# Side-chain choices in a minibinder for a Bacillales DUF5659 protein

Target, a DUF5659 domain-containing protein from Bacillales (possibly one domain of it): MKRLDEVTSTDFFYCYTKSLSLFLKEKGIPYIIKANSIKDGNTFTLYVKCAELQKALDDYMLKVGQ

Starting minibinder, 79 residues: MENLSAKDLREILKEVTRIANKKYKHLDIIFNPKLKTPQEYKLAIMAVIAIVGLNSPKKARKLFKEVEEIIEEYEKLNQ

Modelled complex:
Amino acid sequence: MKRLDEVTSTDFFYCYTKSLSLFLKEKGIPYIIKANSIKDGNTFTLYVKCAELQKALDDYMLKVGQ
Amino acid sequence: MENLSAKDLREILKEVTRIANKKYKHLDIIFNPKLKTPQEYKLAIMAVIAIVGLNSPKKARKLFKEVEEIIEEYEKLNQ
């Protein structure tokens, strides 16, 4: 577990794509936070980078690349 | 925050999220209500700080210091 004082944005995956976030939900990959960014409201879903997430991302890319 | 319970960490997460949303107008952070474990809460606290840092590293460092103070208060109550 990373110490609190070691927090960086590189520990997280920021998903701005609704179809990808729905795919991750279908795969059972839990999210940590949903957020609207300031002003014009870029909505994102934030995940912890891990092996399960990476496999799901790879699966998604294969699916859409067909 | 090794000695803090899941309940304490969830309360800290709620407070940290409220501070971030209030200080950074138009930022609307909502953590996953299904988070349960101390590890998940610790990750979420770090995530709030990281989100603030996307727009301002200076504000993220300020928030980090506020978070440290909150954690210290909870740890003192657990002694």

The site had two adjoining parts. Along a target strand, Ile32, Lys34 and Asn36 formed backbone hydrogen bonds with binder Asn32, Ile30 and Asp28, respectively. Beside this pairing, the binder's second helix covered a largely hydrophobic surface that included target Leu4, Val7, Phe12, Tyr14, Ile33, Phe44, Leu46 and Val48.

All structures and binding changes described here were computed, and none was checked by experiment. Each trial made one mutation in the template, meaning the best design up to that point.

## 1. Met46→Phe

Our calculations indicated that Met46→Phe was neutral toward complex formation. In the binder's second helix, methionine lay against target Leu4 and Val7. Phenylalanine kept those partners and also reached target Phe12. The patch apparently accepted either hydrophobic side chain, but the added contact brought no clear benefit, so the template kept Met46.

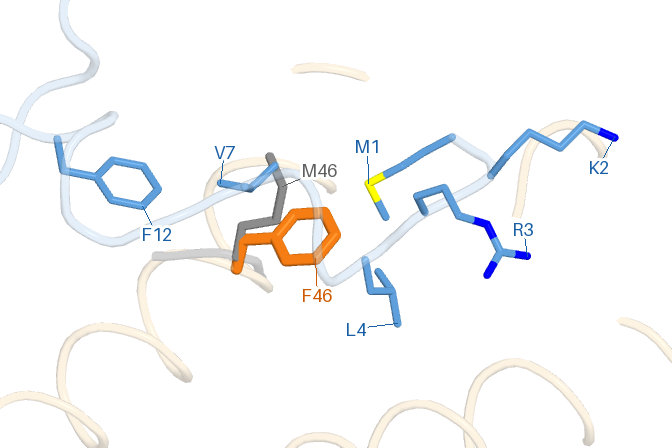
Met46→Phe, with the old side chain in gray, the new one in orange, and target residues including Leu4, Val7 and Phe12 in blue. Each close-up shows one of several predicted models, with close polar atoms joined by dashes; the text follows the consensus of the predictions, so the two can differ.

## 2. Ala47→Ser

Ala47→Ser probably left the binder holding the target less tightly, according to the prediction. At this second-helix position, both residues sat against target Phe12 and Leu46. Serine adds a hydroxyl group, and burying one among nonpolar side chains without a hydrogen-bond partner is usually costly, which may explain the loss. Alanine stayed.

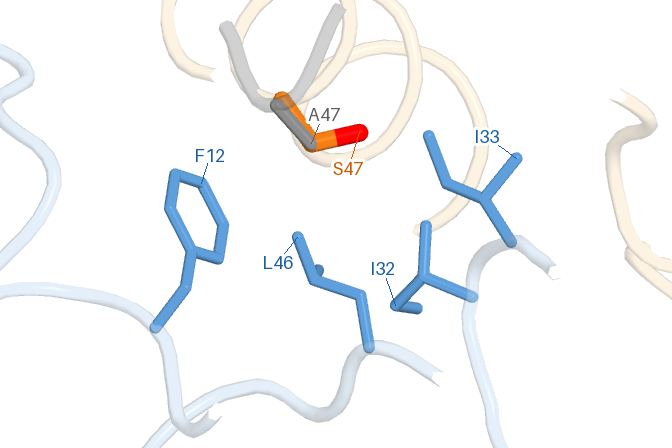
Ala47→Ser beside target Phe12, Ile32, Ile33 and Leu46.

## 3. Leu27→Ile

With Leu27→Ile applied, predicted binding was maintained. Leucine, on the binder's strand, only grazed target Asn36 and Ile38, and isoleucine made similarly faint contact with these and Ser37. Moving the branch point of such a loosely engaged side chain seemed to matter little, and the mutation was not carried forward.

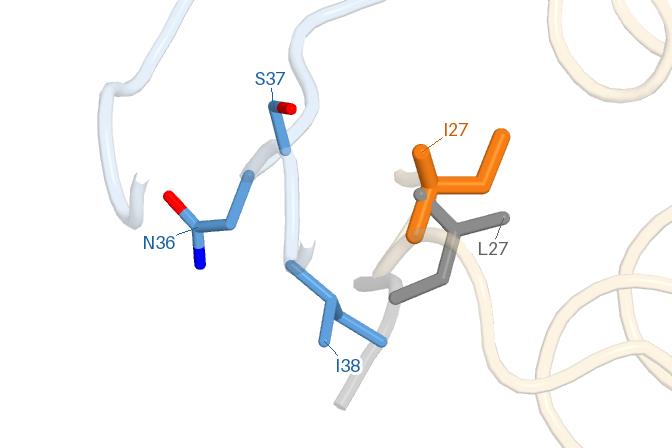
Leu27→Ile with target Asn36, Ser37 and Ile38.

## 4. Gln39→Glu

Computed binding by the Gln39→Glu variant resembled that of the template. Neither residue made a lasting contact with the target from this spot on the second helix. Glutamate has nearly the shape of glutamine, and its negative charge presumably remained in water. The template was unchanged.

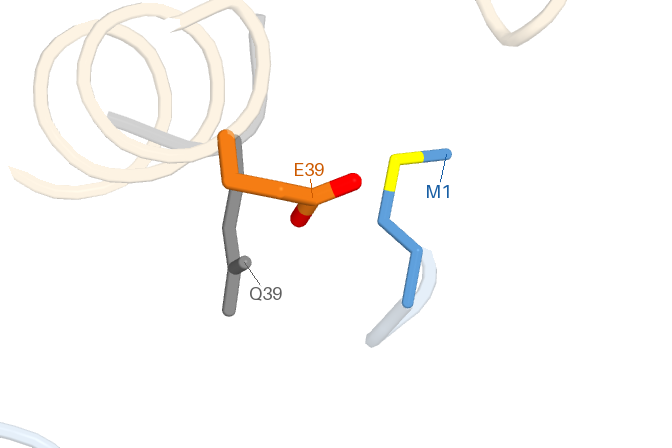
Gln39→Glu shown with target Met1.

## 5. Leu43→Met

Our calculations indicated that Leu43→Met favored complex formation. From the second helix, leucine had rested on target Val48, whereas methionine touched both Val48 and Phe12. Its longer, unbranched side chain probably fitted further into this hydrophobic patch. The Met43 variant became the template.

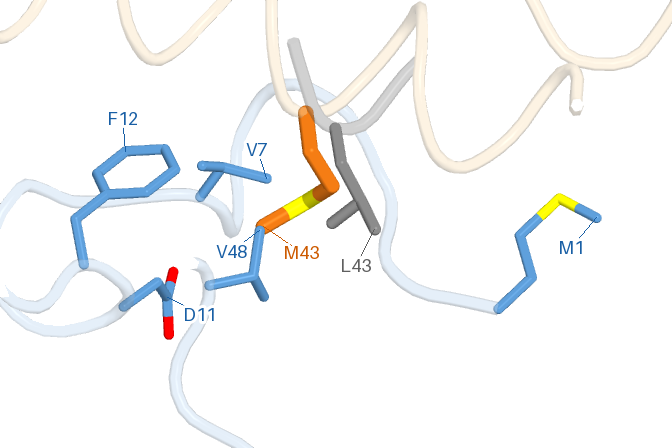
Leu43→Met among target residues including Val7, Phe12 and Val48.

## 6. Ile29→Val

Ile29→Val was predicted to loosen the binder's hold. On the binder's strand, isoleucine leaned against target Ile33. Valine did too, and binder Asp28 gained a contact with target Ile38. Valine keeps the β-branching that suits a strand but is a carbon smaller, so it may have filled the space less well. Ile29 was retained.

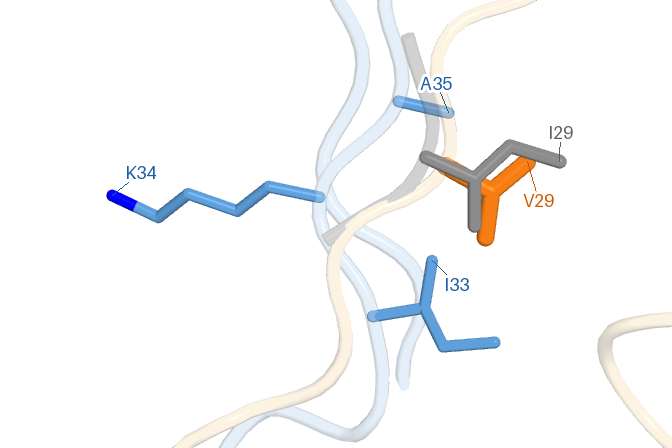
Ile29→Val alongside target Ile33, Lys34 and Ala35.

## 7. Ile29→Glu

With Ile29→Glu in place, modelled binding was reduced. Glutamate preserved this strand position's contact with target Ile33 and extended to Ala35. Nearby, binder Phe31 met target Ile33, while binder Asn32 stopped packing against target Ile32. A charge beside nonpolar groups, or the altered packing along the strand, could account for the decline. The mutation was dropped.

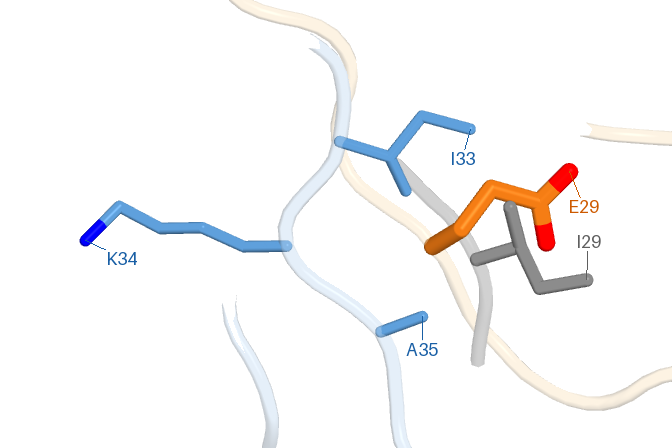
Ile29→Glu with target Ile33, Lys34 and Ala35.

## 8. Lys42→Val

Predicted binding by the Lys42→Val variant surpassed that of the template. Lysine, on the second helix, had only brushed target Met1, but valine settled against target Leu4. Binder Ile45 also reached that leucine, and binder Gln39 gained a contact with target Met1 and a hydrogen bond to the backbone of target Lys2. A compact nonpolar residue seemingly helped the target's N-terminal segment lie along the helix. Val42 joined Met43 in the template.

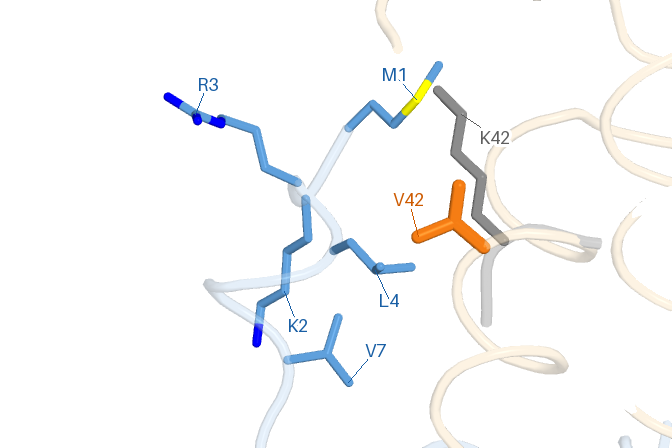
Lys42→Val near target Met1, Lys2, Arg3, Leu4 and Val7.

## 9. Leu54→Phe

The calculations indicated that Leu54→Phe disfavored complex formation. Further along the second helix, leucine had nestled against target Tyr14 and Phe44, while phenylalanine found no stable partner on the target. Aromatic rings can pack well together, but only in a suitable geometry, and this larger, flatter side chain probably did not fit. Leucine stayed.

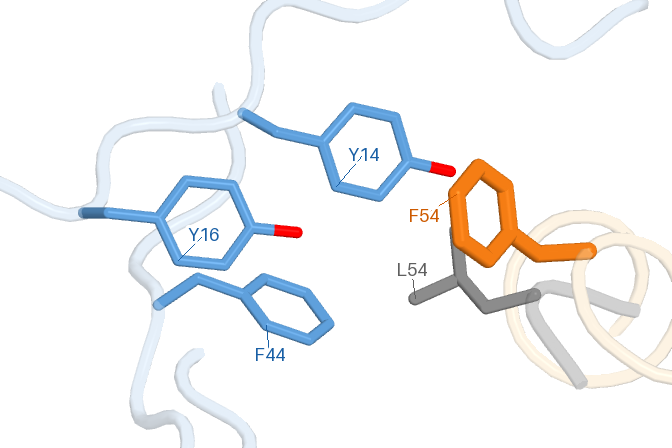
Leu54→Phe with target Tyr14, Tyr16 and Phe44.

## 10. Ile29→Phe

Ile29→Phe probably weakened binding, judging by the model. The ring kept the strand's contact with target Ile33 and added Ala35, while binder Phe31 and Ala50 picked up target Ile33 and Ser9, respectively. However, packing was lost between binder Asn32 and target Ile32, and between binder Ala47 and target Leu46. The extra bulk may have unsettled the surrounding fit, and the template kept isoleucine.

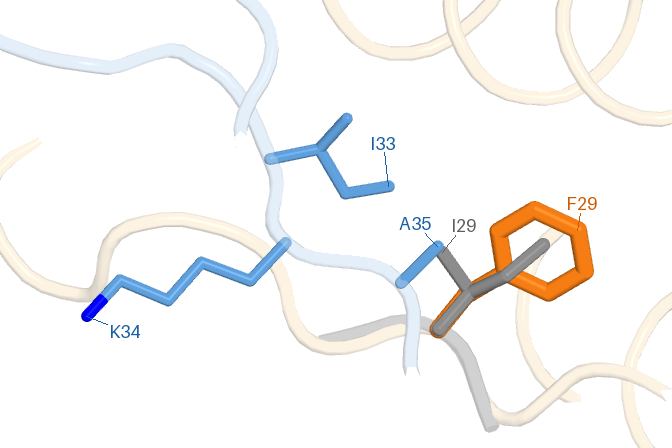
Ile29→Phe beside target Ile33, Lys34 and Ala35.

## 11. Val42→Asp

With Val42→Asp applied, binding was expected to fall. Valine had held target Leu4, but aspartate made no persistent contact. Binder Met1 also lost target Leu4, and binder Gln39 let go of target Met1 and the Lys2 backbone, although binder Phe64 now touched target Met1. Considered with the earlier lysine, this suggested that the helix position preferred a nonpolar group to either charge. Val42 remained.

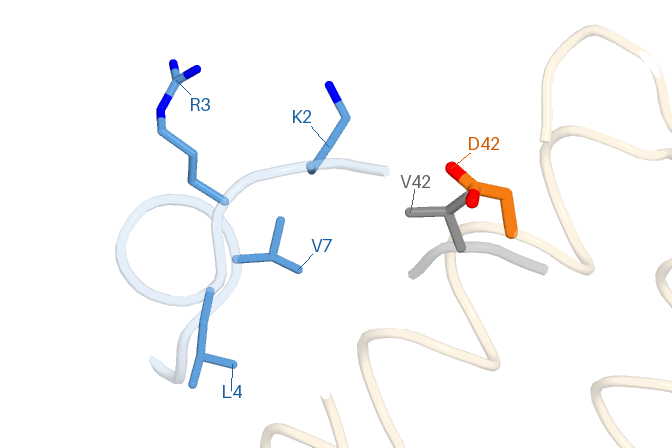
Val42→Asp with target Lys2, Arg3, Leu4 and Val7.

## 12. Ala50→Ser

Modelled binding by the Ala50→Ser variant was close to the template's. Serine preserved alanine's contact with target Phe12 and added a hydrogen bond to target Tyr14. That bond may have just repaid the cost of taking the hydroxyl out of water, whereas serine at position 47, a helical turn earlier, had found no such partner. Without a clear gain, Ala50 was kept.

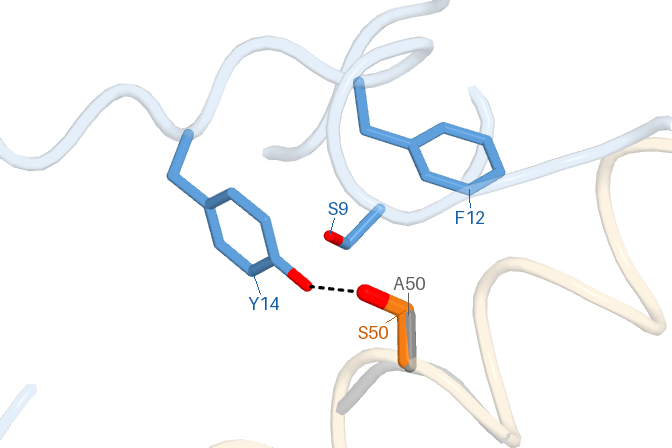
Ala50→Ser beside target Ser9, Phe12 and Tyr14.

## 13. Ile29→Tyr

Our calculations indicated that Ile29→Tyr worked against complex formation. Tyrosine still touched target Ile33, now joined by binder Phe31. Yet the backbone hydrogen bond between binder His26 and target Ile38 disappeared, as did the packing of binder Asn32 against target Ile32 and of binder Ile45 against target Leu4. Smaller, charged and aromatic replacements had all fallen short, suggesting that this strand position depended on isoleucine's particular shape. It stayed in the template.

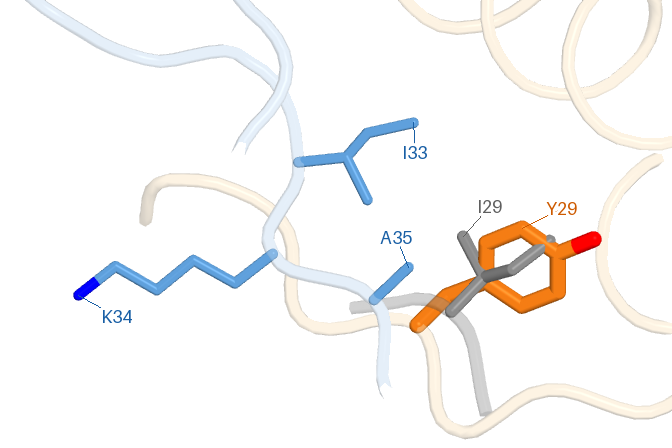
Ile29→Tyr alongside target Ile33, Lys34 and Ala35.

## 14. Asp28→Leu

Asp28→Leu was predicted to leave the binder attached about as tightly. Both residues formed a main-chain hydrogen bond with the backbone of target Asn36. This strand pairing used no side-chain atoms, which likely explains why so large a chemical change had so little effect. The template kept aspartate.

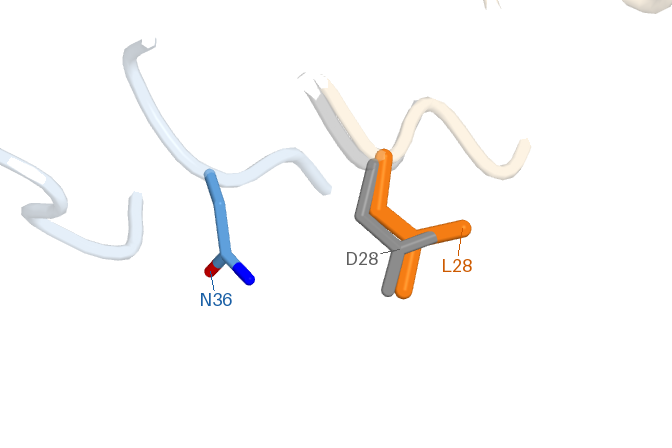
Asp28→Leu shown with target Asn36.

## 15. Met43→Val

With Met43→Val introduced, computed binding was reduced. In this template, methionine spanned target Val7, Phe12 and Val48, whereas valine touched only target Ile32. Binder Val42 and Ile45 also parted from target Leu4, and binder Gln39 lost its hydrogen bond to the target Lys2 backbone. Like leucine before it, valine apparently lacked methionine's reach from the helix, and it was not adopted.

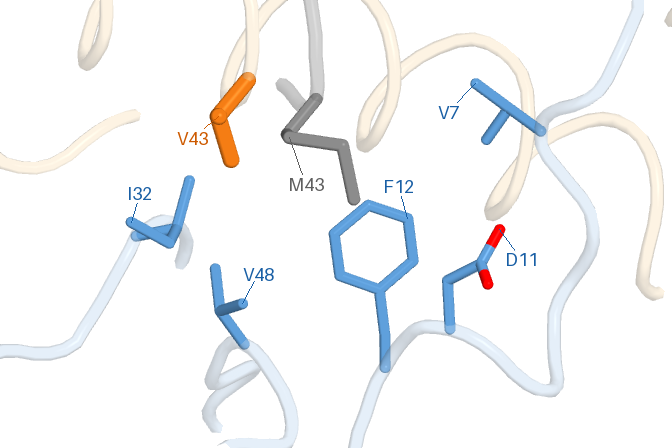
Met43→Val among target residues including Val7, Phe12, Ile32 and Val48.

## 16. Leu35→Ser

Predicted binding by the Leu35→Ser variant trailed far behind that of the template. This loop leucine had merely skimmed target Tyr31 and Ile32, and serine had no lasting contact. Binder Asn32, Ile45 and Leu54 lost their packing against target Ile32, Leu4 and Phe44, respectively, while binder Phe31 gained target Ile33. Leucine's own faint contacts did not explain so large a drop. It may instead have braced the loop linking strand and helix, and it was retained.

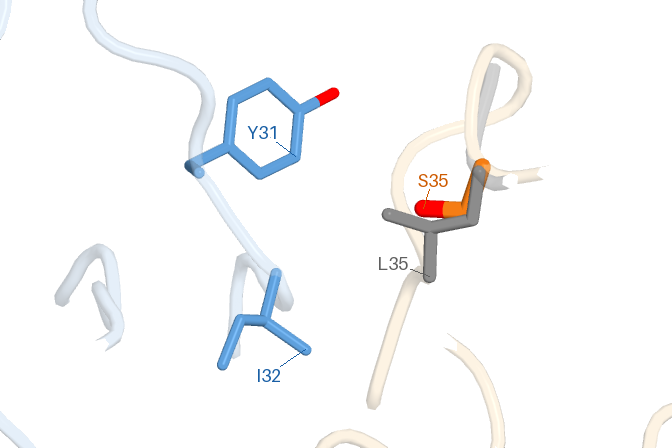
Leu35→Ser near target Tyr31 and Ile32.

## 17. Asn32→Asp

The calculations indicated that Asn32→Asp strongly disfavored complex formation. In the loop after the binder's strand, aspartate kept asparagine's hydrogen bonds to the backbones of target Tyr31 and Ile32, and its packing against Tyr31, but no longer packed against Ile32.

Contacts also shifted along the helix. Binder Ala50 and Leu54 lost target Phe12 and Tyr14, while binder Met43, Ala47 and Val48 gained contacts, the first with target Asp11 and the others with target Ile33. Replacing a neutral amide with a charge beside the target backbone may have changed how the binder sat. Asn32 stayed.

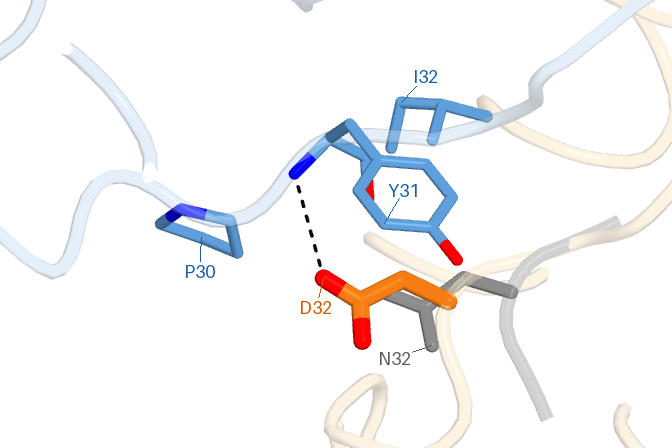
Asn32→Asp with target Pro30, Tyr31 and Ile32.

## 18. Leu27→Phe

Leu27→Phe probably tightened binding, according to the model. In this template, leucine lay against target Ser37. Phenylalanine held that contact and extended from the binder's strand to target Phe44. The ring plausibly supplied hydrophobic packing that neither leucine nor the earlier isoleucine could reach. Phe27 entered the template.

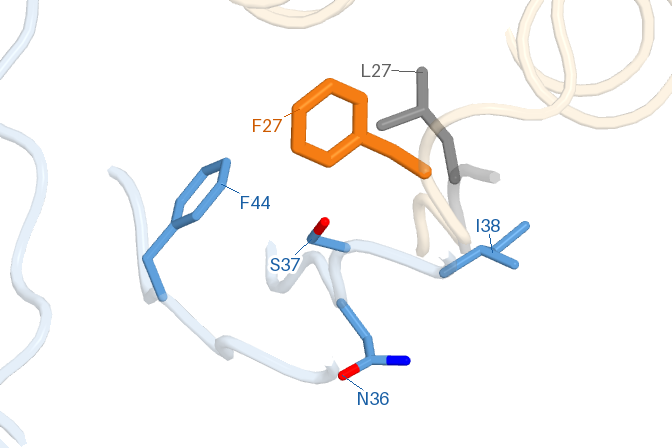
Leu27→Phe beside target Asn36, Ser37, Ile38 and Phe44.

## 19. Ile30→Glu

With Ile30→Glu applied, binding was expected to hold steady. Either residue paired with target Lys34 through a hydrogen bond between the backbones, and no salt bridge to that lysine appeared. As at binder position 28, the main chain seemed to do the work. Ile30 was kept.

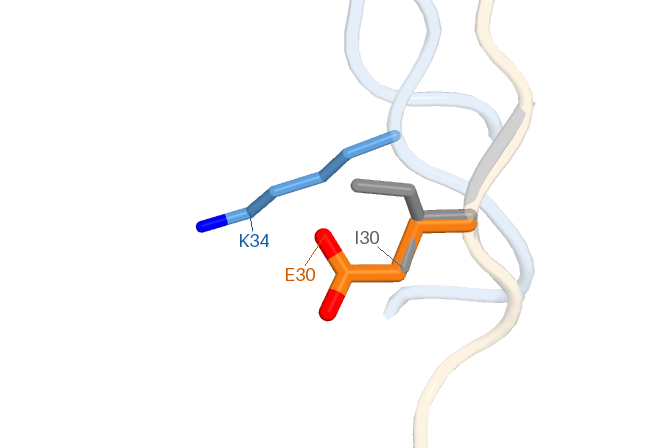
Ile30→Glu shown with target Lys34.

## The best design and what the target wants

The best design carried Leu27→Phe, Lys42→Val and Leu43→Met. Its predicted binding was far better than that of the starting design, and its interface was modelled with confidence.

Final sequence: MENLSAKDLREILKEVTRIANKKYKHFDIIFNPKLKTPQEYVMAIMAVIAIVGLNSPKKARKLFKEVEEIIEEYEKLNQ

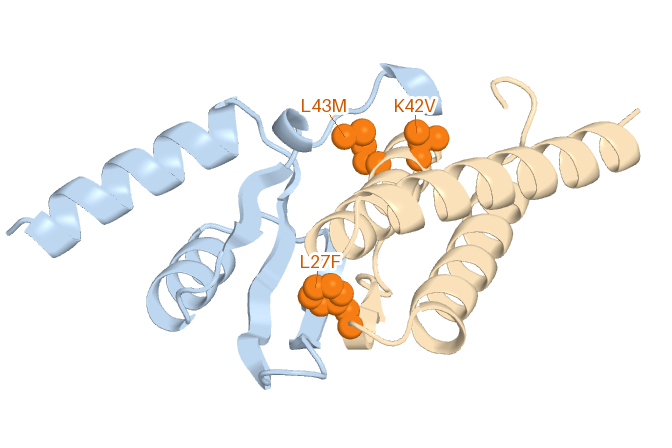
The whole final complex, with the target in pale blue, the binder in pale orange, and side chains that differ from the start as orange spheres.

The predictions favored a binder strand paired with the target backbone from Ile32 to Ile38. Binder positions 28 and 30 contributed through their main chains and tolerated very different side chains. Their neighbors were more selective: position 27 did best with an aromatic ring reaching target Phe44, and position 29 with isoleucine against target Ile33. In the following binder loop, neutral Asn32 and hydrophobic Leu35 were the costliest residues to replace.

On the second helix, the predictions favored nonpolar side chains sized to their surroundings. Compact Val42 suited target Leu4, long and flexible Met43 suited target Val7, Phe12 and Val48, small Ala47 suited target Phe12 and Leu46, and Leu54 suited target Tyr14 and Phe44. Binder position 46 accepted methionine or phenylalanine, and position 50 accepted alanine or a hydrogen-bonded serine. Binder Ile51 rested on target Ile33, Phe44 and Leu46 but was never varied.

Within the binder, the predictions argued against charge at positions 29, 32 and 42, serine at 35 and 47, aromatic rings at 29 and 54, and shortening to valine at 29 and 43. An added contact did not reliably improve predicted binding, particularly when neighboring packing was lost along with it.